# Tuning a nanobody against ribonuclease VapC

The target is ribonuclease VapC: MIIVDTGPFVALFDKDDQHHELCKKTLREIKEPLITNSAVLTETMYLLSFSLKAQELFLDFLQMAGIISRNIDSEFIPRIRQLLHKYEDLPIDFTDASLVALAETENIRMIFTLDHRHFSIYAPKHIRRFSLIPNIET

The starting nanobody, numbered sequentially along its chain, is: QVQLQESGGGLVQAGGSLRLSCAASGNNAFQPHAGWYRQAPGKEREFVAGIYRDYWVDADSVKGRFTISRDNAKNTVYLQMNSLKPEDTAVYYCAALWIIAMNKYWGQGTQVTVSS

Modelled complex:
């Protein structure tokens, strides 16, 4: 499974996004299931609020088995709290912390994100570091 | 320029089964995302089931009774409907979502009527 962050979703559903073509290419090459959580869904809908059509296409994608979505229930809260403390100075936001916890729970190694600067810093418990797509030169 | 045509609708008794087909034509007929929706008289169109590559979901209203599948060689998506109930009576629409083209395509619909 591959975790999808907010950035790629916004890029996929906003044709004017500077990463639109990169994320389309990346999505086309993915052969594994996509997974995310309710924090990413909420952020994506907020950031797509400039276009009801973009929001509707994103909702259609979610509904038509485009992605597996996990609720952030009480089992994730202790780990999210630890991550907020650990990365206070960065700072980590709630959505990023929730995705790190999801990756640990589901034993996921790969994150589809445009925020390589932050995700390369996070040290999950189950692996040494995340594998990040798309490949972005630093 | 994708055209979708549903078939396999009809009249069936409660508890029976029916299989709907959705044939796609045009450019690259089915993308990874396809699904079924339905609209009962006087109600809004609702989601029934969707498929993404090898992964599929069904709506809570049909949970465990309907199965979506596809045959990419035939550019066809199927809805297997089992344990049919009178409340399943509706026009069933096939849909294809082309995220890469930012478009959603609809078929013309096929009537399913479940009698008690």
């Amino acid at each position: 499974m591959i975790i999808v962050d907010t950035g790629p979703f916004v890029a996929l559903f906003d044709k004017d996004d500077q990463h639109h073509e990169l994320c389309k290419k990346t999505l086309r090459e993915i052969k594994e299931p996509l997974i995310t959580n309710s924090a990413v869904l909420t952020e994506t809908m907020y950031l797509l609020s400039f276009s009801l059509k973009a929001q509707e296409l994103f909702l259609d994608f979610l509904q038509m088995a485009g992605i597996i979505s996990r609720n952030i229930d009480s089992e994730f809260i202790p780990r999210i709290r630890q991550l907020l403390h650990k990365y206070e100075d960065l700072p980590i936001d709630f959505t990023d912390a929730s995705l790190v916890a999801l990756a640990e729970t589901e034993n996921i190694r790969m994150i589809f994100t445009l925020d390589h600067r932050h995700f390369s810093i996070y040290a999950p418990k189950h692996i040494r570091r995340f594998s990040l797509i798309p490949n972005i030169e630093t | 320029q994708v055209q979708l045509q549903e078939s396999g609708g009809g009249l069936v008794q409660a508890g029976g089964s029916l299989r709907l087909s959705c044939a796609a034509s045009g450019n690259n007929a089915f993308q990874p995302h396809a699904g079924w929706y339905r609209q009962a008289p006087g109600k809004e169109r609702e989601f029934v089931a969707g498929i993404y590559r090898d992964y599929w979901v069904d709506a809570d209203s049909v949970k465990g009774r309907f199965t979506i599948s596809r045959d990419n060689a035939k550019n066809t998506v199927y809805l297997q409907m089992n344990s049919l109930k009178p409340e399943d009576t509706a026009v069933y629409y096939c849909a294809a979502l082309w995220i890469i083209a930012m478009n959603k395509y609809w078929g013309q619909g096929t009537q399913v009527t479940v009698s008690s």

All structures and binding effects here are computed predictions, not measurements.

## Around the target's Phe61 to Ala65 helix

Would G50I be expected to mature the nanobody's affinity? No, it erodes predicted affinity. The binder's Gly50, in CDR2, only grazes target Met64 and Ala65, and with isoleucine there, no reliable binding pose emerges. Glycine has no side chain, so a branched replacement may simply not fit. The starting design remains the parent, the best design so far, on which each trial builds.

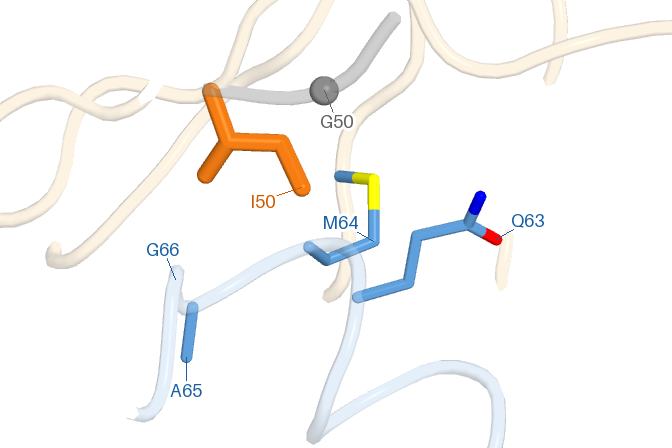
G50I is shown with the old residue in gray, the new side chain in orange, and target Gln63, Met64, Ala65 and Gly66 in blue. In every panel, a dashed line is a polar contact in that particular model; the description keeps to bonds found in a majority of the models.

Does I99N make a better binder, a worse one or an equivalent one? A worse one, by prediction. In the parent, Ile99 of CDR3 rests against target Phe13 and Phe61, whereas the asparagine variant cannot be placed with confidence. A polar amide is probably a poor substitute for hydrocarbon beside these aromatic rings.

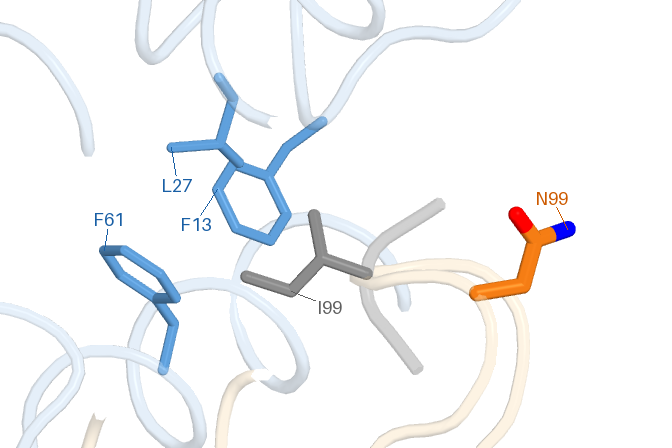
The I99N variant is laid onto the parent's pose beside target Phe13, Leu27 and Phe61.

True or false: A34M would cost the nanobody some of its binding. True, binding is predicted to fall. Ala34 in the binder's CDR1 makes only glancing contact with target Met64, and the mutant has no dependable pose. The longer side chain may crowd the nanobody's own structure, though the contacts do not establish a cause.

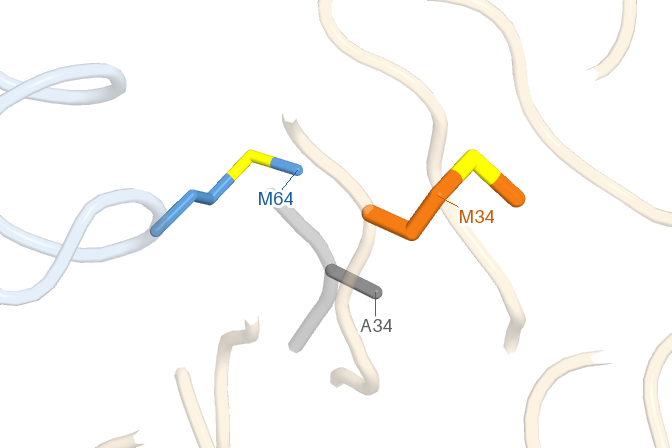
A34M is shown near target Met64.

Does L97R weaken or strengthen binding? It is predicted to weaken it. The parent's Leu97, in CDR3, lies against target Phe61 and Met64, and with arginine the modelled complex becomes uncertain. Burying a charge against such nonpolar side chains is usually costly, which is the likely problem here.

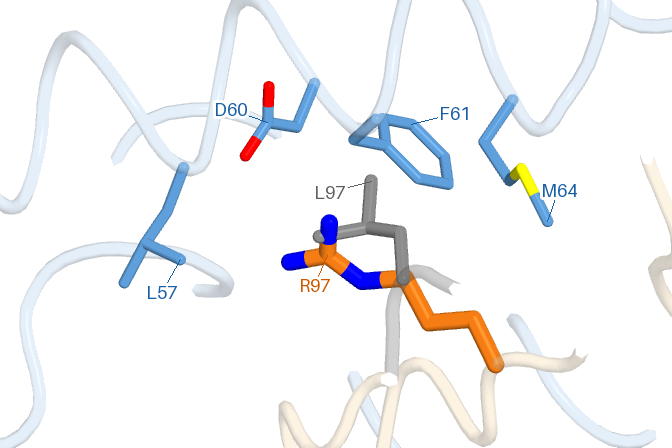
L97R is shown with target Leu57, Asp60, Phe61 and Met64.

Will W56F let the binder engage the target more strongly? No, less strongly, according to the prediction. Trp56 in the binder's CDR2 hardly reaches target Ala65, yet the phenylalanine variant finds no convincing pose. So faint a contact does not explain the loss. The larger ring may instead help hold CDR2 in shape.

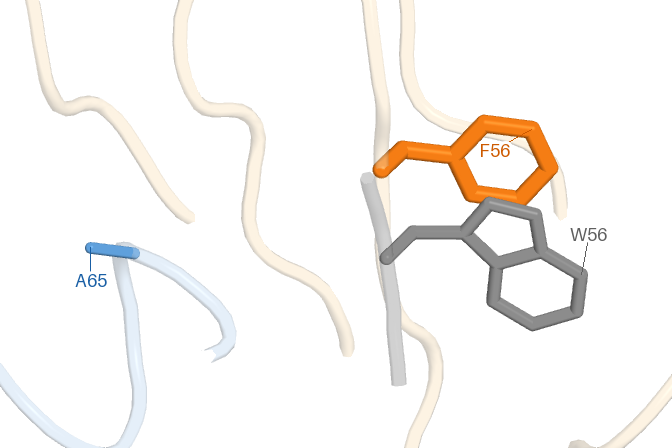
W56F is shown beside target Ala65.

## CDR2 between the target's helix and loop

Would Y52N count as an affinity-maturing change? No, predicted affinity stays about flat. The binder's Tyr52 leans on target Ala65, while asparagine keeps no consistent contact. Elsewhere, binder Asp54 now meets target Lys31, and binder Tyr55 packs against Ala65 and hydrogen-bonds to its backbone. These gains may offset the missing ring. The mutation is not kept.

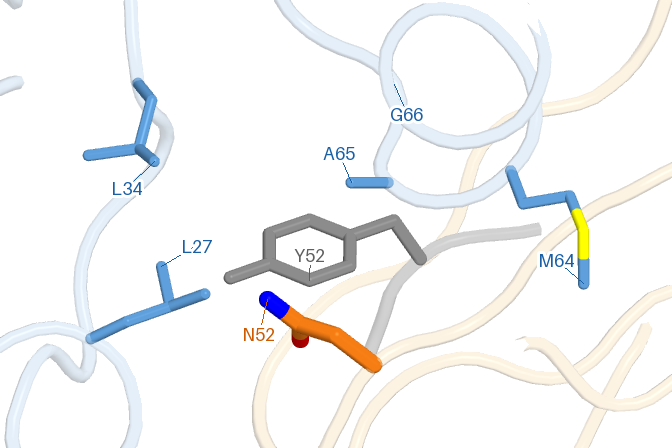
Y52N is shown with target Leu27, Leu34, Met64, Ala65 and Gly66.

How does G50F compare with the parent: better, worse or equivalent? It is predicted to be a worse binder. The light contact of binder Gly50 with target Met64 and Ala65 gives way to a complex with no trustworthy pose. An aromatic ring fares like the branched isoleucine, suggesting that this position lacks room for bulk of either shape.

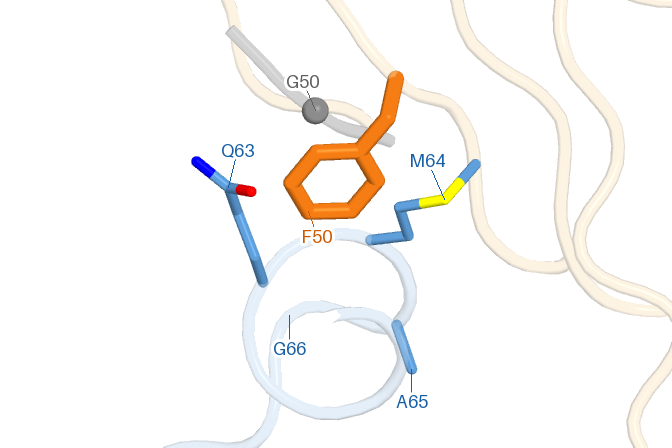
G50F is shown beside target Gln63 through Gly66.

True or false: Y52R would sacrifice some binding. False; it gains binding in the model. Where the binder's tyrosine packed only against target Ala65, arginine keeps that contact, reaches target Leu34 and hydrogen-bonds to the backbone of Ile30 and Glu32 in the adjoining loop. Binder Tyr37 also gains contact with target Met64, and binder Tyr55 with target Gly66.

Arginine probably suits this spot because it combines length with several hydrogen-bond donors, whereas asparagine is polar but short. The Y52R design becomes the parent.

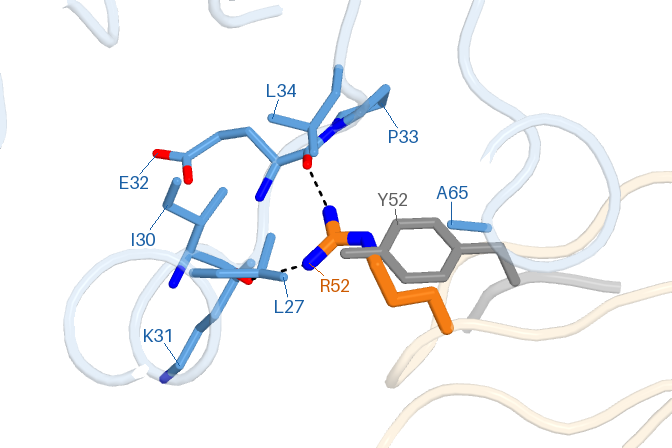
Y52R is shown with target Leu27, Ile30 through Leu34, and Ala65.

## The center and rim of the hydrophobic patch

Does H33W strengthen or weaken the interaction? It weakens predicted binding. The binder's His33, in CDR1, sits against target Phe61, and tryptophan spreads across Leu27, Phe61, Met64 and Ala65. However, the backbone hydrogen bond between binder Ile51 and target Met64 disappears, and binder Arg52 loses its packing against target Leu34 and Ala65. The big ring seems to win its contacts at its neighbors' expense.

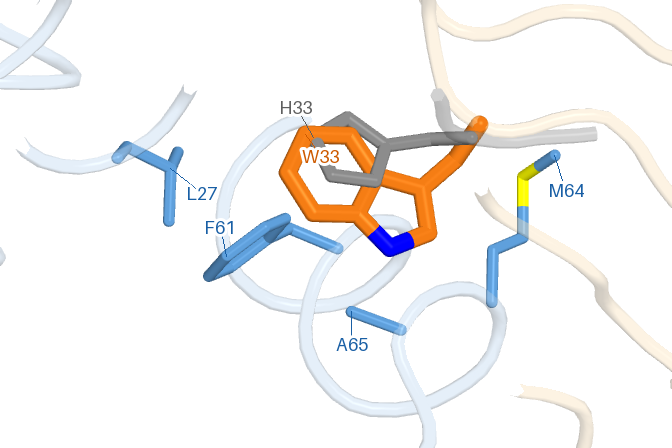
H33W is shown among target Leu27, Phe61, Met64 and Ala65.

Will A95L give the nanobody a stronger hold? No, its predicted hold is far weaker. Ala95, at the base of the binder's CDR3, just brushes target Met64, and the leucine variant yields no credible pose. As at positions 34 and 50, a small residue with little target contact may have no spare space around it.

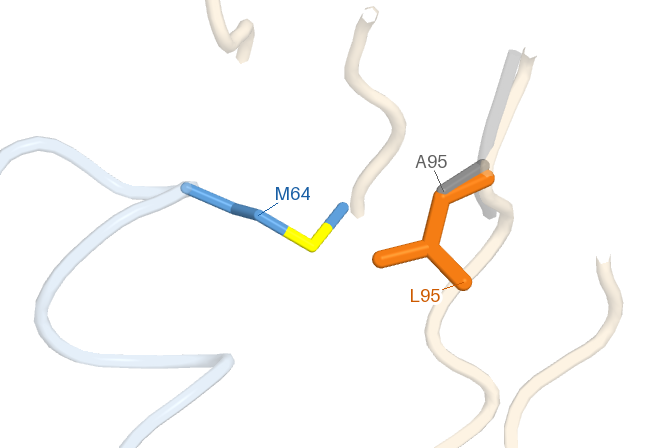
A95L is shown near target Met64.

Is Y55A an affinity-maturing mutation? No, it lowers computed affinity. The parent's Tyr55, in CDR2, covers target loop residues Pro33 and Gly66, and trimming it to alanine leaves the binding pose in doubt. Aromatic rings often stack well against proline, and a methyl group probably cannot span the same surface.

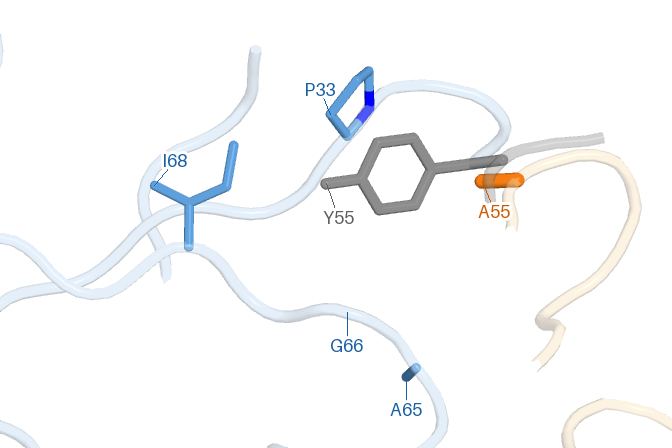
Y55A is shown with target Pro33, Ala65, Gly66 and Ile68.

## The target's basic edge, Lys24 to Lys31

Is the I100S variant a better binder, a worse binder or equivalent? It is predicted to be a far better binder. In the parent, Ile100 of CDR3 packs against target Lys24, and serine replaces that packing with a hydrogen bond to the same residue. A small hydroxyl plausibly suits a charged lysine better than a greasy branch does, although this one bond may not explain so large a gain. I100S joins Y52R in the parent.

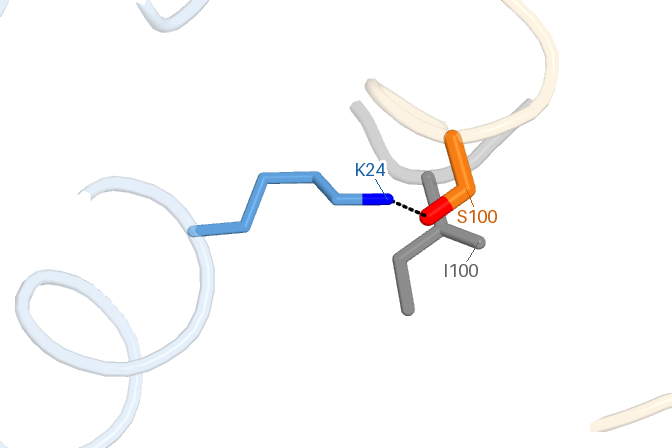
I100S is shown beside target Lys24.

True or false: R53N would cost the binder some affinity. False; predicted affinity rises. The parent's Arg53, in CDR2, hydrogen-bonds to the backbone of target Arg28 but also presses against target Lys31, bringing positive charges together. Asparagine bonds to the backbone of both Arg28 and Ile30, and binder Ile99 picks up contact with target Leu12. The neutral amide likely relieves repulsion while still satisfying the backbone. R53N is carried forward.

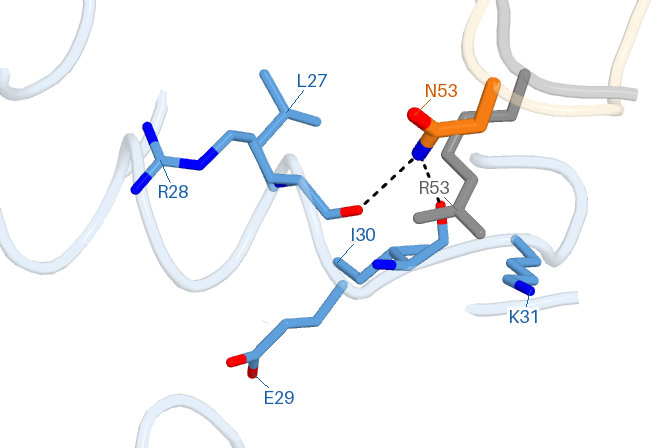
R53N is shown alongside target Leu27 through Lys31.

## Along the target from Lys53 to Ala65

Does H33I weaken or strengthen binding? It strengthens it, in the model. In the current parent, His33 touches target Leu27 and Phe61. Isoleucine instead lies against Phe61, Met64 and Ala65, while binder Ile99 loses its contact with Phe61. Tryptophan reached these residues too but disturbed CDR2's contacts, so the site appears to favor a hydrophobic side chain of moderate size. H33I enters the parent.

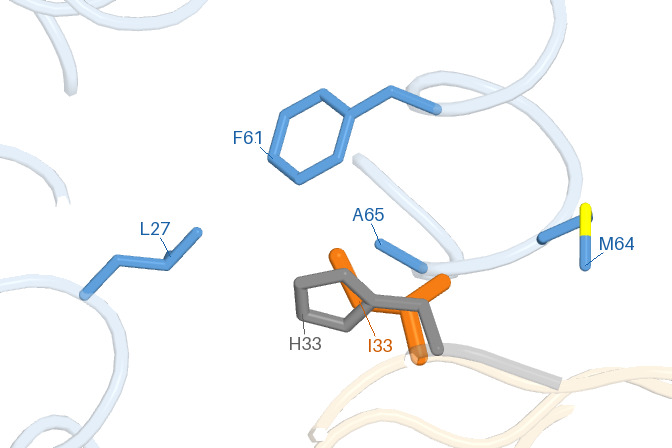
H33I is shown among target Leu27, Phe61, Met64 and Ala65.

Will G35R let the nanobody engage VapC more strongly? No, it is expected to bind less strongly. The binder's Gly35 scarcely meets target Met64, whereas arginine packs against Gln63 and Met64 and hydrogen-bonds to the Gln63 backbone. Binder Asp54 also gains a salt bridge with target Lys31, and binder Ile99 returns to target Phe61.

The nanobody's framework loses contacts, however. Tyr37 gives up its hydrogen bond to target Gln63 and its packing against Met64, and Phe47 parts from Gln63. Arginine apparently displaces interactions worth more than those it adds.

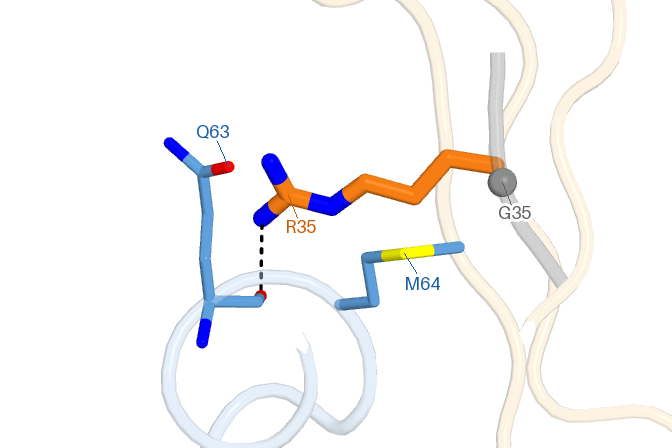
G35R is shown beside target Gln63 and Met64.

Would N103E mature the binder's affinity? No, computed affinity stays about level. Asn103 in the binder's CDR3 only skims target Lys53 and Leu57. Glutamate forms a salt bridge with Lys53, and binder Ile99 regains contact with target Phe61. The new charge pair may only repay the cost of shedding water from both partners. The parent stays as it is.

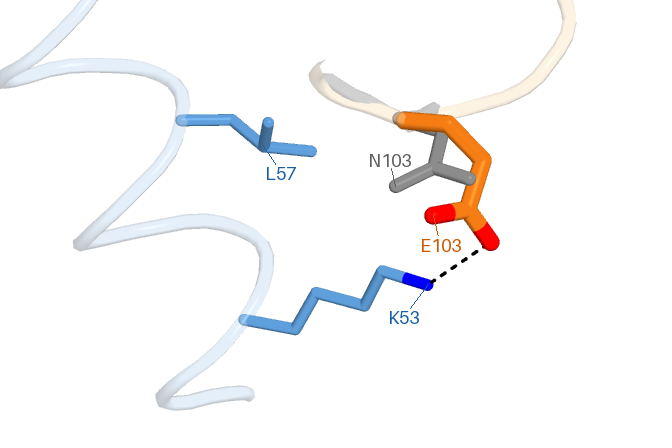
N103E is shown with target Lys53 and Leu57.

## The whole interface

The best design carries H33I/Y52R/R53N/I100S. It is predicted to bind far better than the starting nanobody, and its interface is modelled with confidence.

Its sequence is: QVQLQESGGGLVQAGGSLRLSCAASGNNAFQPIAGWYRQAPGKEREFVAGIRNDYWVDADSVKGRFTISRDNAKNTVYLQMNSLKPEDTAVYYCAALWISAMNKYWGQGTQVTVSS

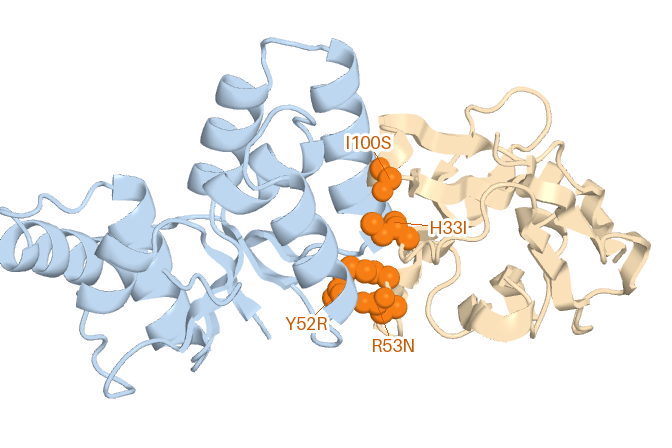
The final complex is shown with the target in pale blue, the binder in pale orange and the side chains that differ from the start as orange spheres.

The predictions favor a binder that covers the target's Phe13, Leu57, Phe61, Met64 and Ala65 with medium-sized hydrophobic side chains, here Ile33, Leu97, Ile99 and Met102. Aromatic residues flank this core: binder Tyr37 and Phe47 meet target Gln63 and Met64, and binder Tyr55 covers target Pro33 and Gly66. The model also pairs the backbones of binder Ile51 and target Met64, and forms a salt bridge between binder Lys104 and target Asp60, though no trial mutates either binder residue.

Along the target's Lys24 to Glu32 stretch, the predictions favor hydrogen bonding. That means a long arginine at binder position 52, a neutral asparagine at 53 near target Lys31, and a small serine at 100 beside target Lys24.

They disfavor bulk at binder positions 34, 35, 50 and especially 95, an oversized ring at 33, a charge at 97, a polar amide at 99, and shrinking Tyr55 or Trp56. In these models, a new contact is most promising when it suits the local chemistry and preserves the framework and CDR2 contacts with the target's Gln63 to Ala65.